# Fitting a nanobody to an LPP20-like domain

How can one small binder meet a surface that mixes opposite charges with greasy side chains? That is the problem posed by this site on an LPP20-like lipoprotein domain from Rhodobacterales, where an acid-rich helix borders strands bearing hydrophobic, acidic and basic residues. Burying a charge costs it its water, so a binder generally has to offer a partner in return.

Target sequence: MTGIGFSQVAGQPGRTLNERRLMAMRAARLDAMRDLAEQVHGLRLDSRTTVRDAVAVNDQIAGAVSGSIRGARLVRITPKGEDSYEVELALDADAVGYIVKAARQR

Starting nanobody sequence: QVQLQESGGGLVQAGGSLRLSCAASGSISSISASGWYRQAPGKEREFVAAIYRRGSILYADSVKGRFTISRDNAKNTVYLQMNSLKPEDTAVYYCAVRTGSSDSKDYWGQGTQVTVSS

This is the structural model for those sequences.
């Protein structure tokens, strides 16, 4: 499972271009984490329930999801055009399996 | 495995318009981004536009305001509307997709020629 995000240099804080570029890469990583979160919360536990439903009623499941997304592996950072960076993150099959297993323990 | 079929290229006079299409088939549920690249003779392939899974869109500066990328999820097709075409837009245009599997992979179409005459 991969999440992808991007950010523009022009909107970032920093006194130098290099500082703004680093902040853009960080912002793109956060955007990729949001993409992963949307996919993870959309995972089905059965025909009527998702991980999002389990997160809403169990703080331990919410913590497991948040922790797994923060630990996502960096796949690549790619410059796009003149002023943007793209970040791709991955959750391995083991990480996805852990989340689904934790969410089903009810 | 993703297969891509581009269409819509051709010859057009400067100031004209073309619409490119890219139909995706195969293992398409894992597509995280779709986009267009172009390569003019003797030049490196360059980024043109991308649309991401969440609907965000990015353009190269050289095409902003003239080109529009869009997507039809029901048809698994991505489009590039090219308006106000210039001779400098002459290139082979490639559709590309990225899969969201644990081993990120890029898939490319065969390319479609766009020629803008003065």
């Amino acid at each position: 499972m991969t999440g992808i995000g991007f950010s523009q240099v022009a909107g970032q804080p920093g006194r130098t271009l290099n500082e703004r570029r680093l902040m853009a890469m960080r912002a793109a990583r956060l955007d990729a984490m949001r993409d992963l979160a949307e996919q993870v919360h959309g995972l089905r536990l059965d025909s009527r329930t998702t991980v999002r439903d389990a997160v809403a009623v169990n703080d331990q499941i919410a913590g497991a999801v948040s922790g797994s997304i923060r630990g996502a592996r960096l796949v690549r950072i790619t410059p796009k055009g003149e002023d943007s960076y793209e970040v791709e993150l991955a959750l391995d099959a083991d990480a996805v399996g852990y989340i689904v297993k934790a969410a089903r323990q009810r | 495995q993703v297969q891509l079929q581009e269409s819509g290229g051709g010859l057009v006079q400067a100031g004209g318009s073309l619409r490119l299409s890219c139909a995706a088939s195969g293992s398409i549920s894992s597509i995280s981004a779709s986009g267009w690249y172009r390569q003019a003779p003797g030049k490196e392939r360059e980024f043109v536009a991308a649309i991401y899974r969440r609907g965000s869109i990015l353009y190269a500066d050289s095409v902003k305001g003239r080109f529009t990328i869009s997507r039809d999820n029901a048809k698994n097709t991505v489009y590039l509307q090219m308006n106000s075409l210039k001779p400098e837009d002459t290139a082979v245009y490639y559709c590309a997709v990225r899969t969201g599997s644990s081993d990120s992979k890029d898939y490319w179409g065969q390319g479609t020629q766009v020629t803008v005459s003065s």

Residues are numbered sequentially along each chain, without an antibody numbering scheme. Replacements are always in the nanobody, either in its binding loops (CDR1 to CDR3) or in its framework, and each step modifies the best design so far. All structures and outcomes here are computed by a structure prediction model, and real binding may differ.

## Step 1: A33V

What does a larger hydrophobic side chain do in CDR1? A33V is predicted to boost binding. Ala33 only grazes the target's Ile4, whereas Val33 rests against it. The added methyl groups probably bury more nonpolar surface, and Val33 is carried forward.

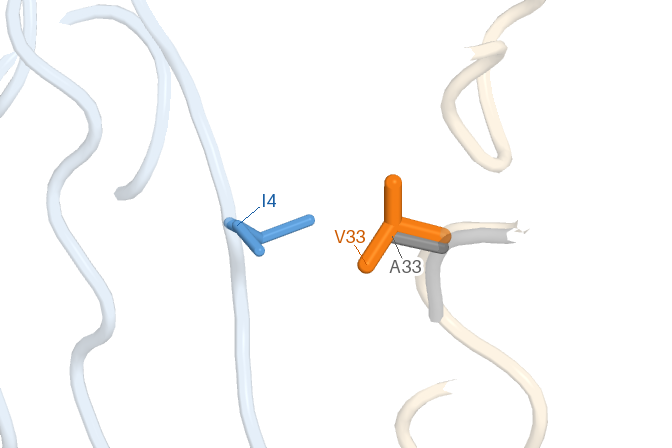
A33V beside the target's Ile4, with the old side chain gray, the new one orange and target residues blue. In every panel, a dashed line is a polar contact in that particular model; the text counts only contacts that most of the models share.

## Step 2: V33G and I57L

What if that side chain is removed while Ile57 in CDR2 becomes leucine? The pair ranks far worse, and the model no longer places the nanobody reliably. Glycine cannot reproduce Val33's contact with the target's Ile4, while Ile57 only brushed its Phe6. The lost valine is the likelier cause, though neither replacement is isolated.

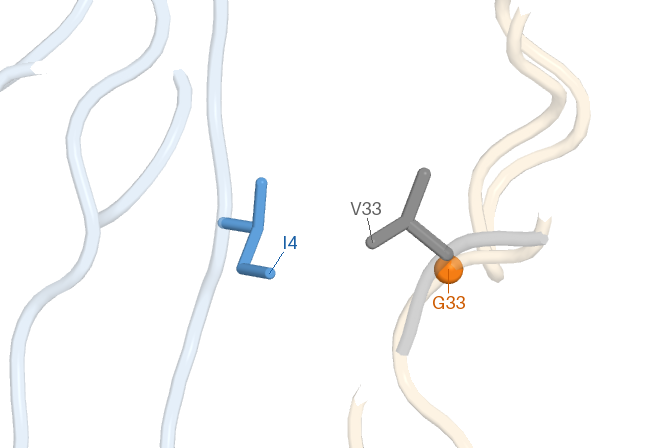
V33G with the target's Ile4.

## Step 3: R53K and R98N

How do lysine in CDR2 and asparagine in CDR3 compare with two arginines? Predicted affinity is much lower, with no dependable binding arrangement. Arg53 formed a salt bridge with the target's Asp35, and Arg98 bridged its Glu86 and Glu88. Lysine keeps the charge but offers fewer hydrogen bonds, and asparagine is short and neutral, so either could contribute.

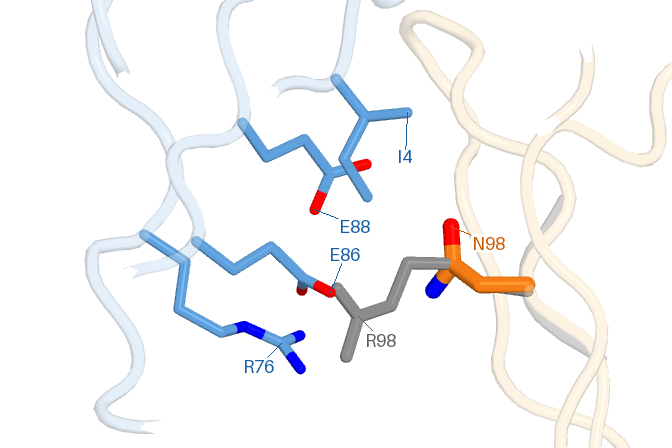
R98N laid onto the earlier design's pose, with the target's Ile4, Arg76, Glu86 and Glu88.

## Step 4: G100T

What happens when Gly100 in CDR3 acquires a branched side chain? G100T underperforms badly in silico. Thr100 keeps glycine's backbone pairing with the target's Thr2 and adds contact with its Gln39. Meanwhile, the binder's Arg53 moves its backbone hydrogen bond from target Thr2 to Asp35, and its Arg54 leaves target Arg34. These shifts do not clearly explain so large a drop, and Gly100 stays.

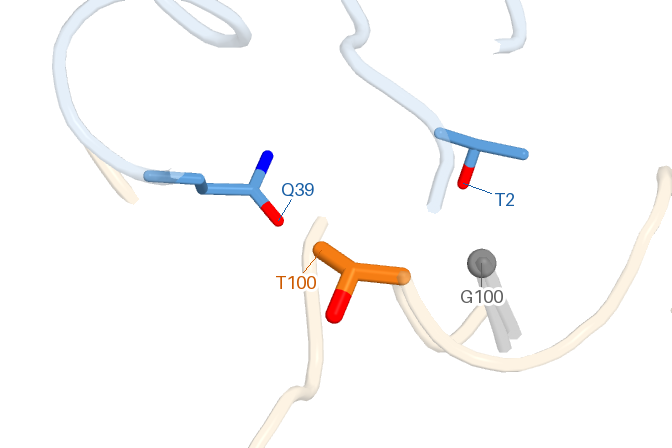
G100T with the target's Thr2 and Gln39.

## Step 5: S102G

Does it matter whether CDR3 has serine or glycine at position 102? The ranking hardly moves. Both residues only skim the target's Met1, so the hydroxyl appears to contribute little. Nearby, the binder's Gly100 loses a hydrogen bond to target Thr2, while its Ser32 gains contact with target Ile4. Ser102 is retained.

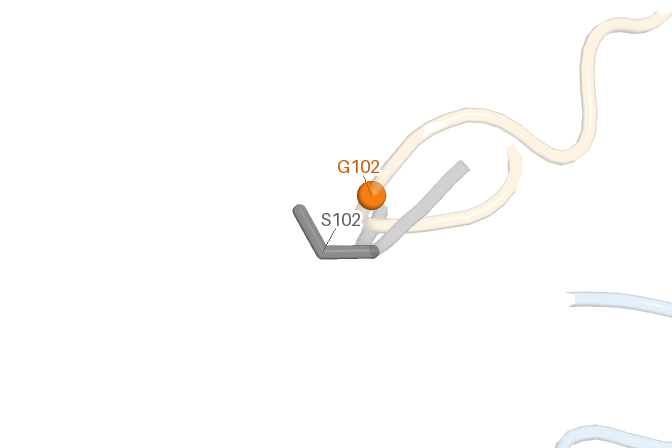
S102G, with no target residue close enough to be drawn.

## Step 6: D106F

How does an aromatic ring fare in place of a CDR3 acid? D106F is expected to reduce affinity sharply, and the modelled complex becomes uncertain. Asp106 formed a salt bridge with the target's Arg76. Phenylalanine cannot balance that charge, which may matter because the binder's own Arg98 lies close to it.

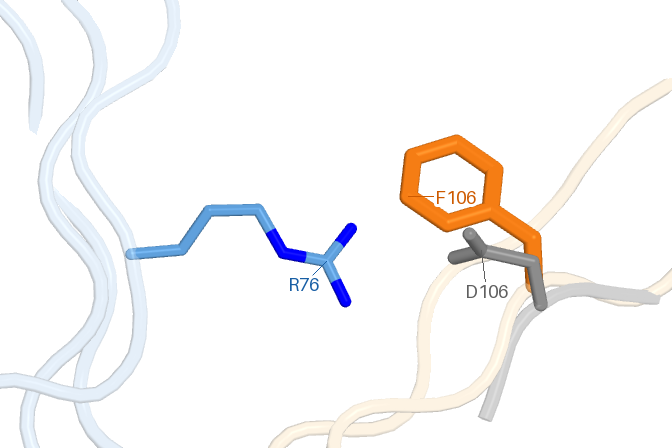
D106F laid onto the earlier design's pose, with the target's Arg76.

## Step 7: R54Q and R98H

What comes of exchanging Arg54 in CDR2 and Arg98 in CDR3 for glutamine and histidine? This design ranks worse. Arg54's salt bridges to the target's Asp31 and Glu38 give way to a hydrogen bond with its Asp35. His98 hydrogen-bonds to target Arg76 and Glu88, but the salt bridges to Glu86 and Glu88 vanish, as does the binder's backbone pairing at Gly100. Largely neutral partners seem to serve these acids less well.

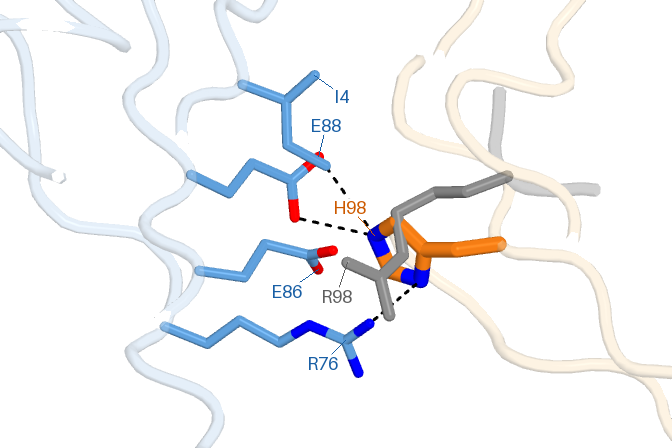
R98H with the target's Ile4, Arg76, Glu86 and Glu88.

## Step 8: I57P and S104Y

What about proline in CDR2 together with tyrosine in CDR3? Predicted affinity is about the same. Pro57, like isoleucine, scarcely meets the target's Phe6. Tyr104 gives up serine's hydrogen bond to target Glu88, but lies against Thr2 and Val75 and hydrogen-bonds to Arg73. The trade may simply be even, and neither replacement is kept.

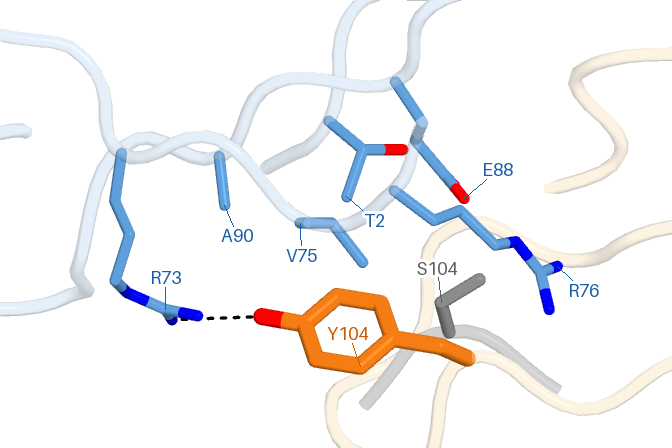
S104Y with target residues including Thr2, Arg73, Val75 and Glu88.

## Step 9: R54T and S104Q

How does the design respond to threonine at 54 and glutamine at 104? The pair is predicted to diminish binding greatly. Thr54 hydrogen-bonds to the target's Asp31 but forms no salt bridge, and Gln104 finds no lasting partner in place of target Glu88. The disturbance spreads: the binder's Val33 leaves target Ile4, and its framework residues Tyr37 and Phe47 release target Lys80.

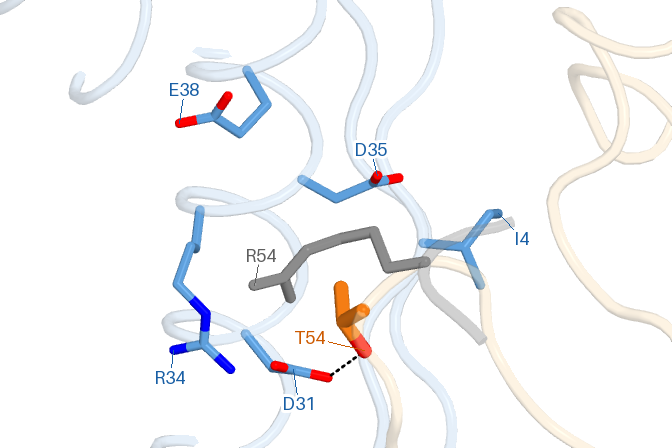
R54T with target residues including Asp31, Asp35 and Glu38.

## Step 10: R54H and S104D

And with histidine and aspartate at those positions? The result ranks far worse, and the model cannot settle on how the proteins meet. Histidine lacks the reach and dependable charge that Arg54 offered the target's Asp31 and Glu38. Aspartate would put a negative charge where Ser104 bonded to target Glu88. Both are plausible causes.

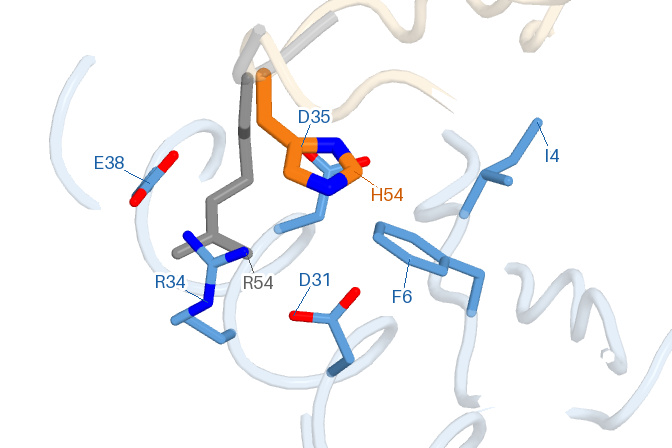
R54H with target residues including Asp31, Arg34, Asp35 and Glu38.

## Step 11: G100S

What does a small polar side chain do at position 100 of CDR3? Predicted affinity is lower. Ser100 preserves the backbone pairing with the target's Thr2 and hydrogen-bonds to its Gln39. Elsewhere, the binder's Val33 loses target Ile4, and its Phe47 loses target Lys80. Those losses may outweigh the local gain, so the design from step 1 remains the best so far.

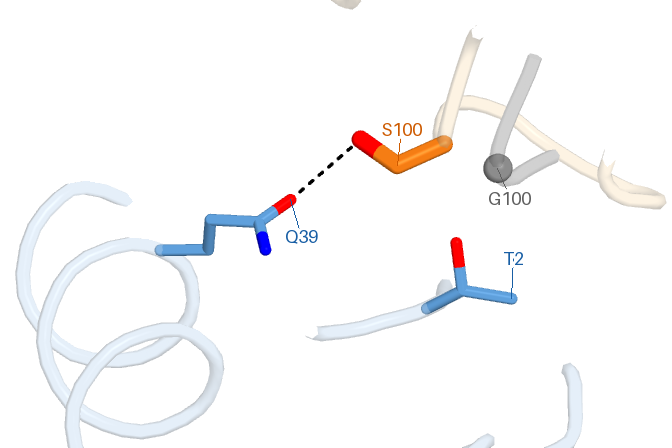
G100S with the target's Thr2 and Gln39.

## Step 12: S32G and I57L

What follows when glycine enters CDR1 at 32 and leucine enters CDR2 at 57? The pair outperforms the best design so far in silico, and both are carried forward. Before and after, these positions only graze the target's Ile4 and Phe6, respectively. The binder's Arg53 gains a hydrogen bond to target Gln39, while its Gly100 loses one to target Thr2. The contacts explain little, so the benefit may come from loop shape.

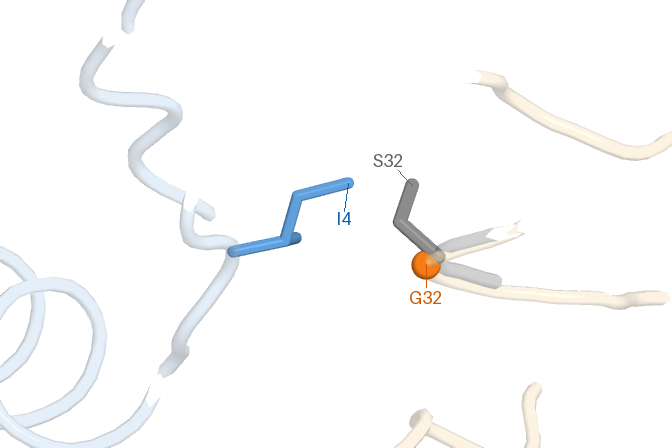
S32G with the target's Ile4.

## Step 13: L58A and G100T

How does shortening Leu58 beside CDR2 combine with threonine at 100 in CDR3? Together they are expected to enhance affinity, and both are kept. Ala58 retains the target's Phe6 but lets go of its Lys80 and Ser84. Gly100 by now only skims the target, whereas Thr100 pairs backbones with target Thr2, nestles against Thr2 and Ile4, and hydrogen-bonds to Gln39. The binder's Asp61 also bonds to the backbone of target Glu82.

G100T alone fared poorly in step 4, so its effect seems to depend on the surrounding sequence. The credit here cannot be divided between the replacements.

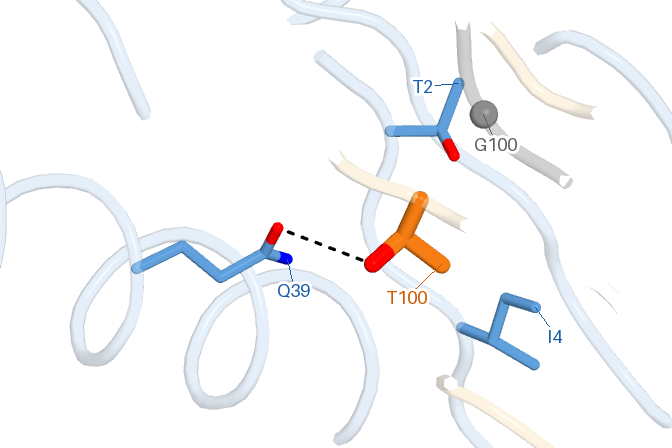
G100T with the target's Thr2, Ile4 and Gln39.

## Step 14: R54Q and R98P

What do glutamine at 54 and proline at 98 do to this design? It ranks far worse, and the nanobody shifts on the target. Gln54 offers a hydrogen bond to target Asp31 in place of salt bridges. Pro98 has no persistent contact where arginine met target Ile4, Glu86 and Glu88. The binder's Thr100 also loses its backbone pairing, perhaps because proline distorts CDR3.

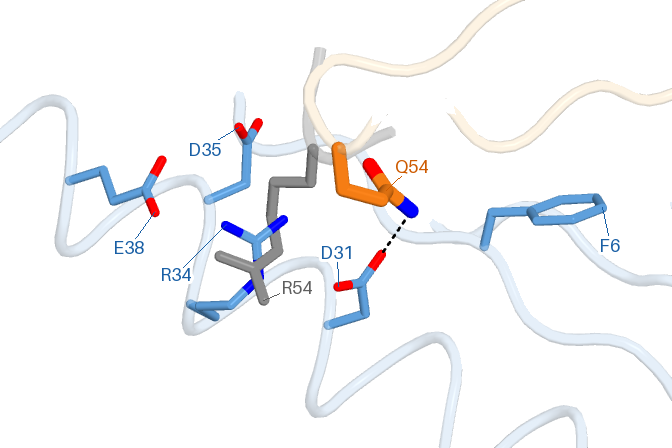
R54Q with target residues including Asp31, Arg34, Asp35 and Glu38.

## Step 15: R54Q and S56F

What if Gln54 comes with phenylalanine at 56, also in CDR2? Predicted affinity falls. Phe56 keeps serine's contact with the target's Phe6 and extends to its Asp31. Gln54 hydrogen-bonds to target Asp31 and the Ile4 backbone. These additions apparently do not make up for Arg54's salt bridges.

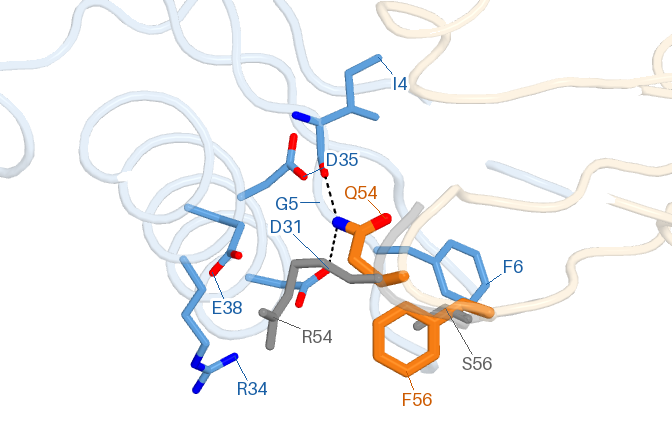
R54Q and S56F with target residues including Ile4, Phe6, Asp31 and Glu38.

## Step 16: V33A and S56H

Where does alanine at 33 with histidine at 56 leave the design? It performs about equally in silico, and neither replacement is adopted. Ala33 weakens the contact with the target's Ile4, while His56 stays against its Phe6 and adds a hydrogen bond to its Asp31. The binder's Arg54 loses its salt bridge to target Glu38. Gains and losses may cancel.

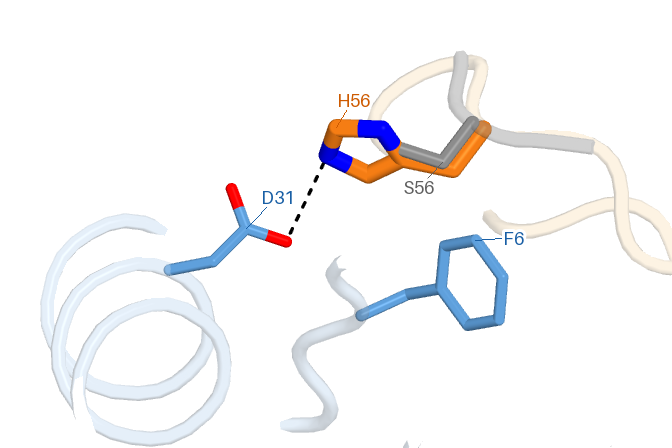
S56H with the target's Phe6 and Asp31.

## Step 17: R53N and A58W

How do asparagine at 53 and tryptophan at 58 work together? They are predicted to diminish binding substantially. Asn53 reduces the salt bridge with the target's Asp35 to a hydrogen bond. Trp58 touches target Phe6 and Lys80, but the binder's Tyr37 and Phe47 lose Lys80, and its Asp61 loses the bond to target Glu82. The bulky ring may be crowding the framework away.

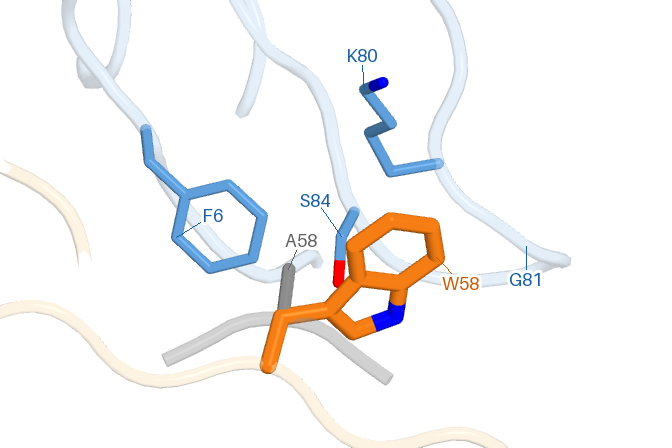
A58W with the target's Phe6, Lys80, Gly81 and Ser84.

## Step 18: R53T and A58G

What about threonine and glycine at the same two positions? This variant ranks far worse. Thr53 has no stable contact where arginine reached the target's Asp35 and Gln39, and Gly58 all but loses its Phe6. The binder's Thr100 also sits less snugly against target Thr2. Both side chains are probably too short, though their effects cannot be separated.

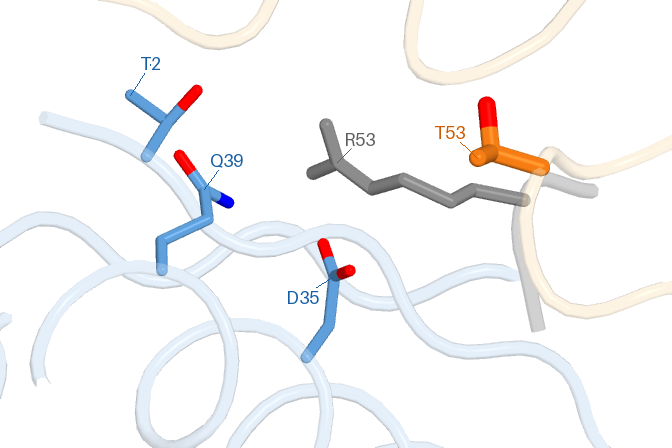
R53T with the target's Thr2, Asp35 and Gln39.

## Step 19: R54Q

What does glutamine at 54 do by itself? R54Q is expected to reduce affinity. A hydrogen bond to the target's Asp31 replaces salt bridges to Asp31 and Glu38, and the binder's Arg53 loses contact with target Gln39. Arginine's charge thus appears worthwhile even beside the target's Arg34. This result could account for the decline in step 15, and it suggests that Pro98 caused the further loss in step 14.

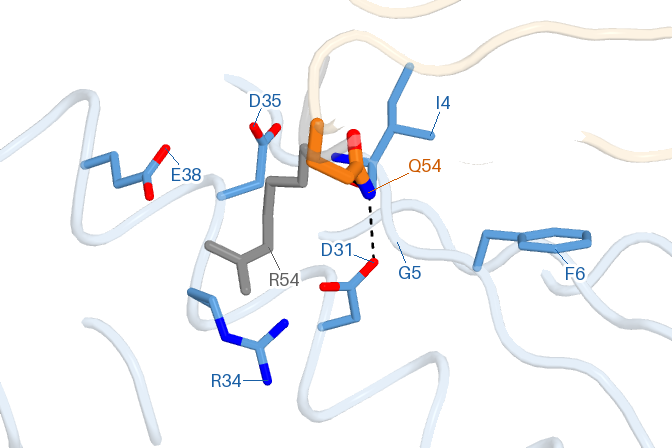
R54Q with target residues including Asp31, Arg34, Asp35 and Glu38.

## What this target wants from a binder

The best design overall comes from step 13 and carries S32G, A33V, I57L, L58A and G100T. It ranks far better than the start, and its interface is predicted with confidence.

Final nanobody sequence: QVQLQESGGGLVQAGGSLRLSCAASGSISSIGVSGWYRQAPGKEREFVAAIYRRGSLAYADSVKGRFTISRDNAKNTVYLQMNSLKPEDTAVYYCAVRTTSSDSKDYWGQGTQVTVSS

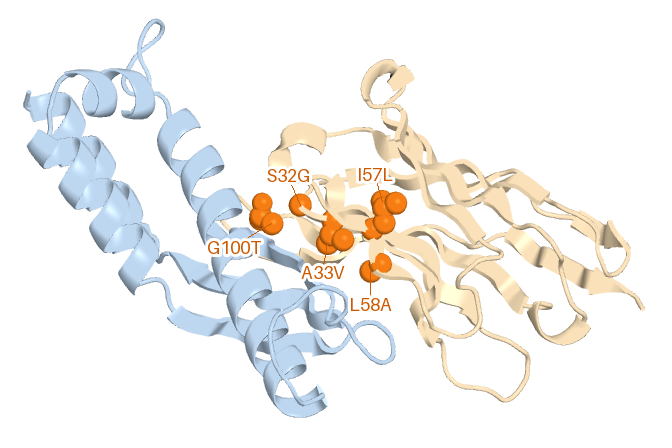
The final complex, with the target pale blue, the binder pale orange and side chains that differ from the start as orange spheres.

The predictions favor long, positive side chains facing the target's acids: Arg53 for Asp35, Arg54 for Asp31 and Glu38, and Arg98 for Glu86 and Glu88. Every variant replacing one of these ranks worse, though only position 54 is tested alone. They also favor aspartate over phenylalanine at binder position 106, which bridges to target Arg76 in the early designs.

The target's Ile4 and Phe6 appear to want modest hydrophobic partners, supplied by the binder's Val33 and Ala58 alongside its unchanged Tyr52. Binder Thr100 and Ser101 pair backbones with target Thr2 and Met1, but threonine at 100 is favored only with the accompanying replacements at 32, 57 and 58. Binder positions 56, 57 and 102 seem more tolerant.

The modelled results argue against shortening or neutralizing the arginines, putting proline at 98, or disturbing the hold of the binder's Tyr37 and Phe47 on target Lys80. Glycine at 33 or 58, tryptophan at 58, and aspartate or glutamine at 104 also deserve caution, although each appears only in an unfavorable pair.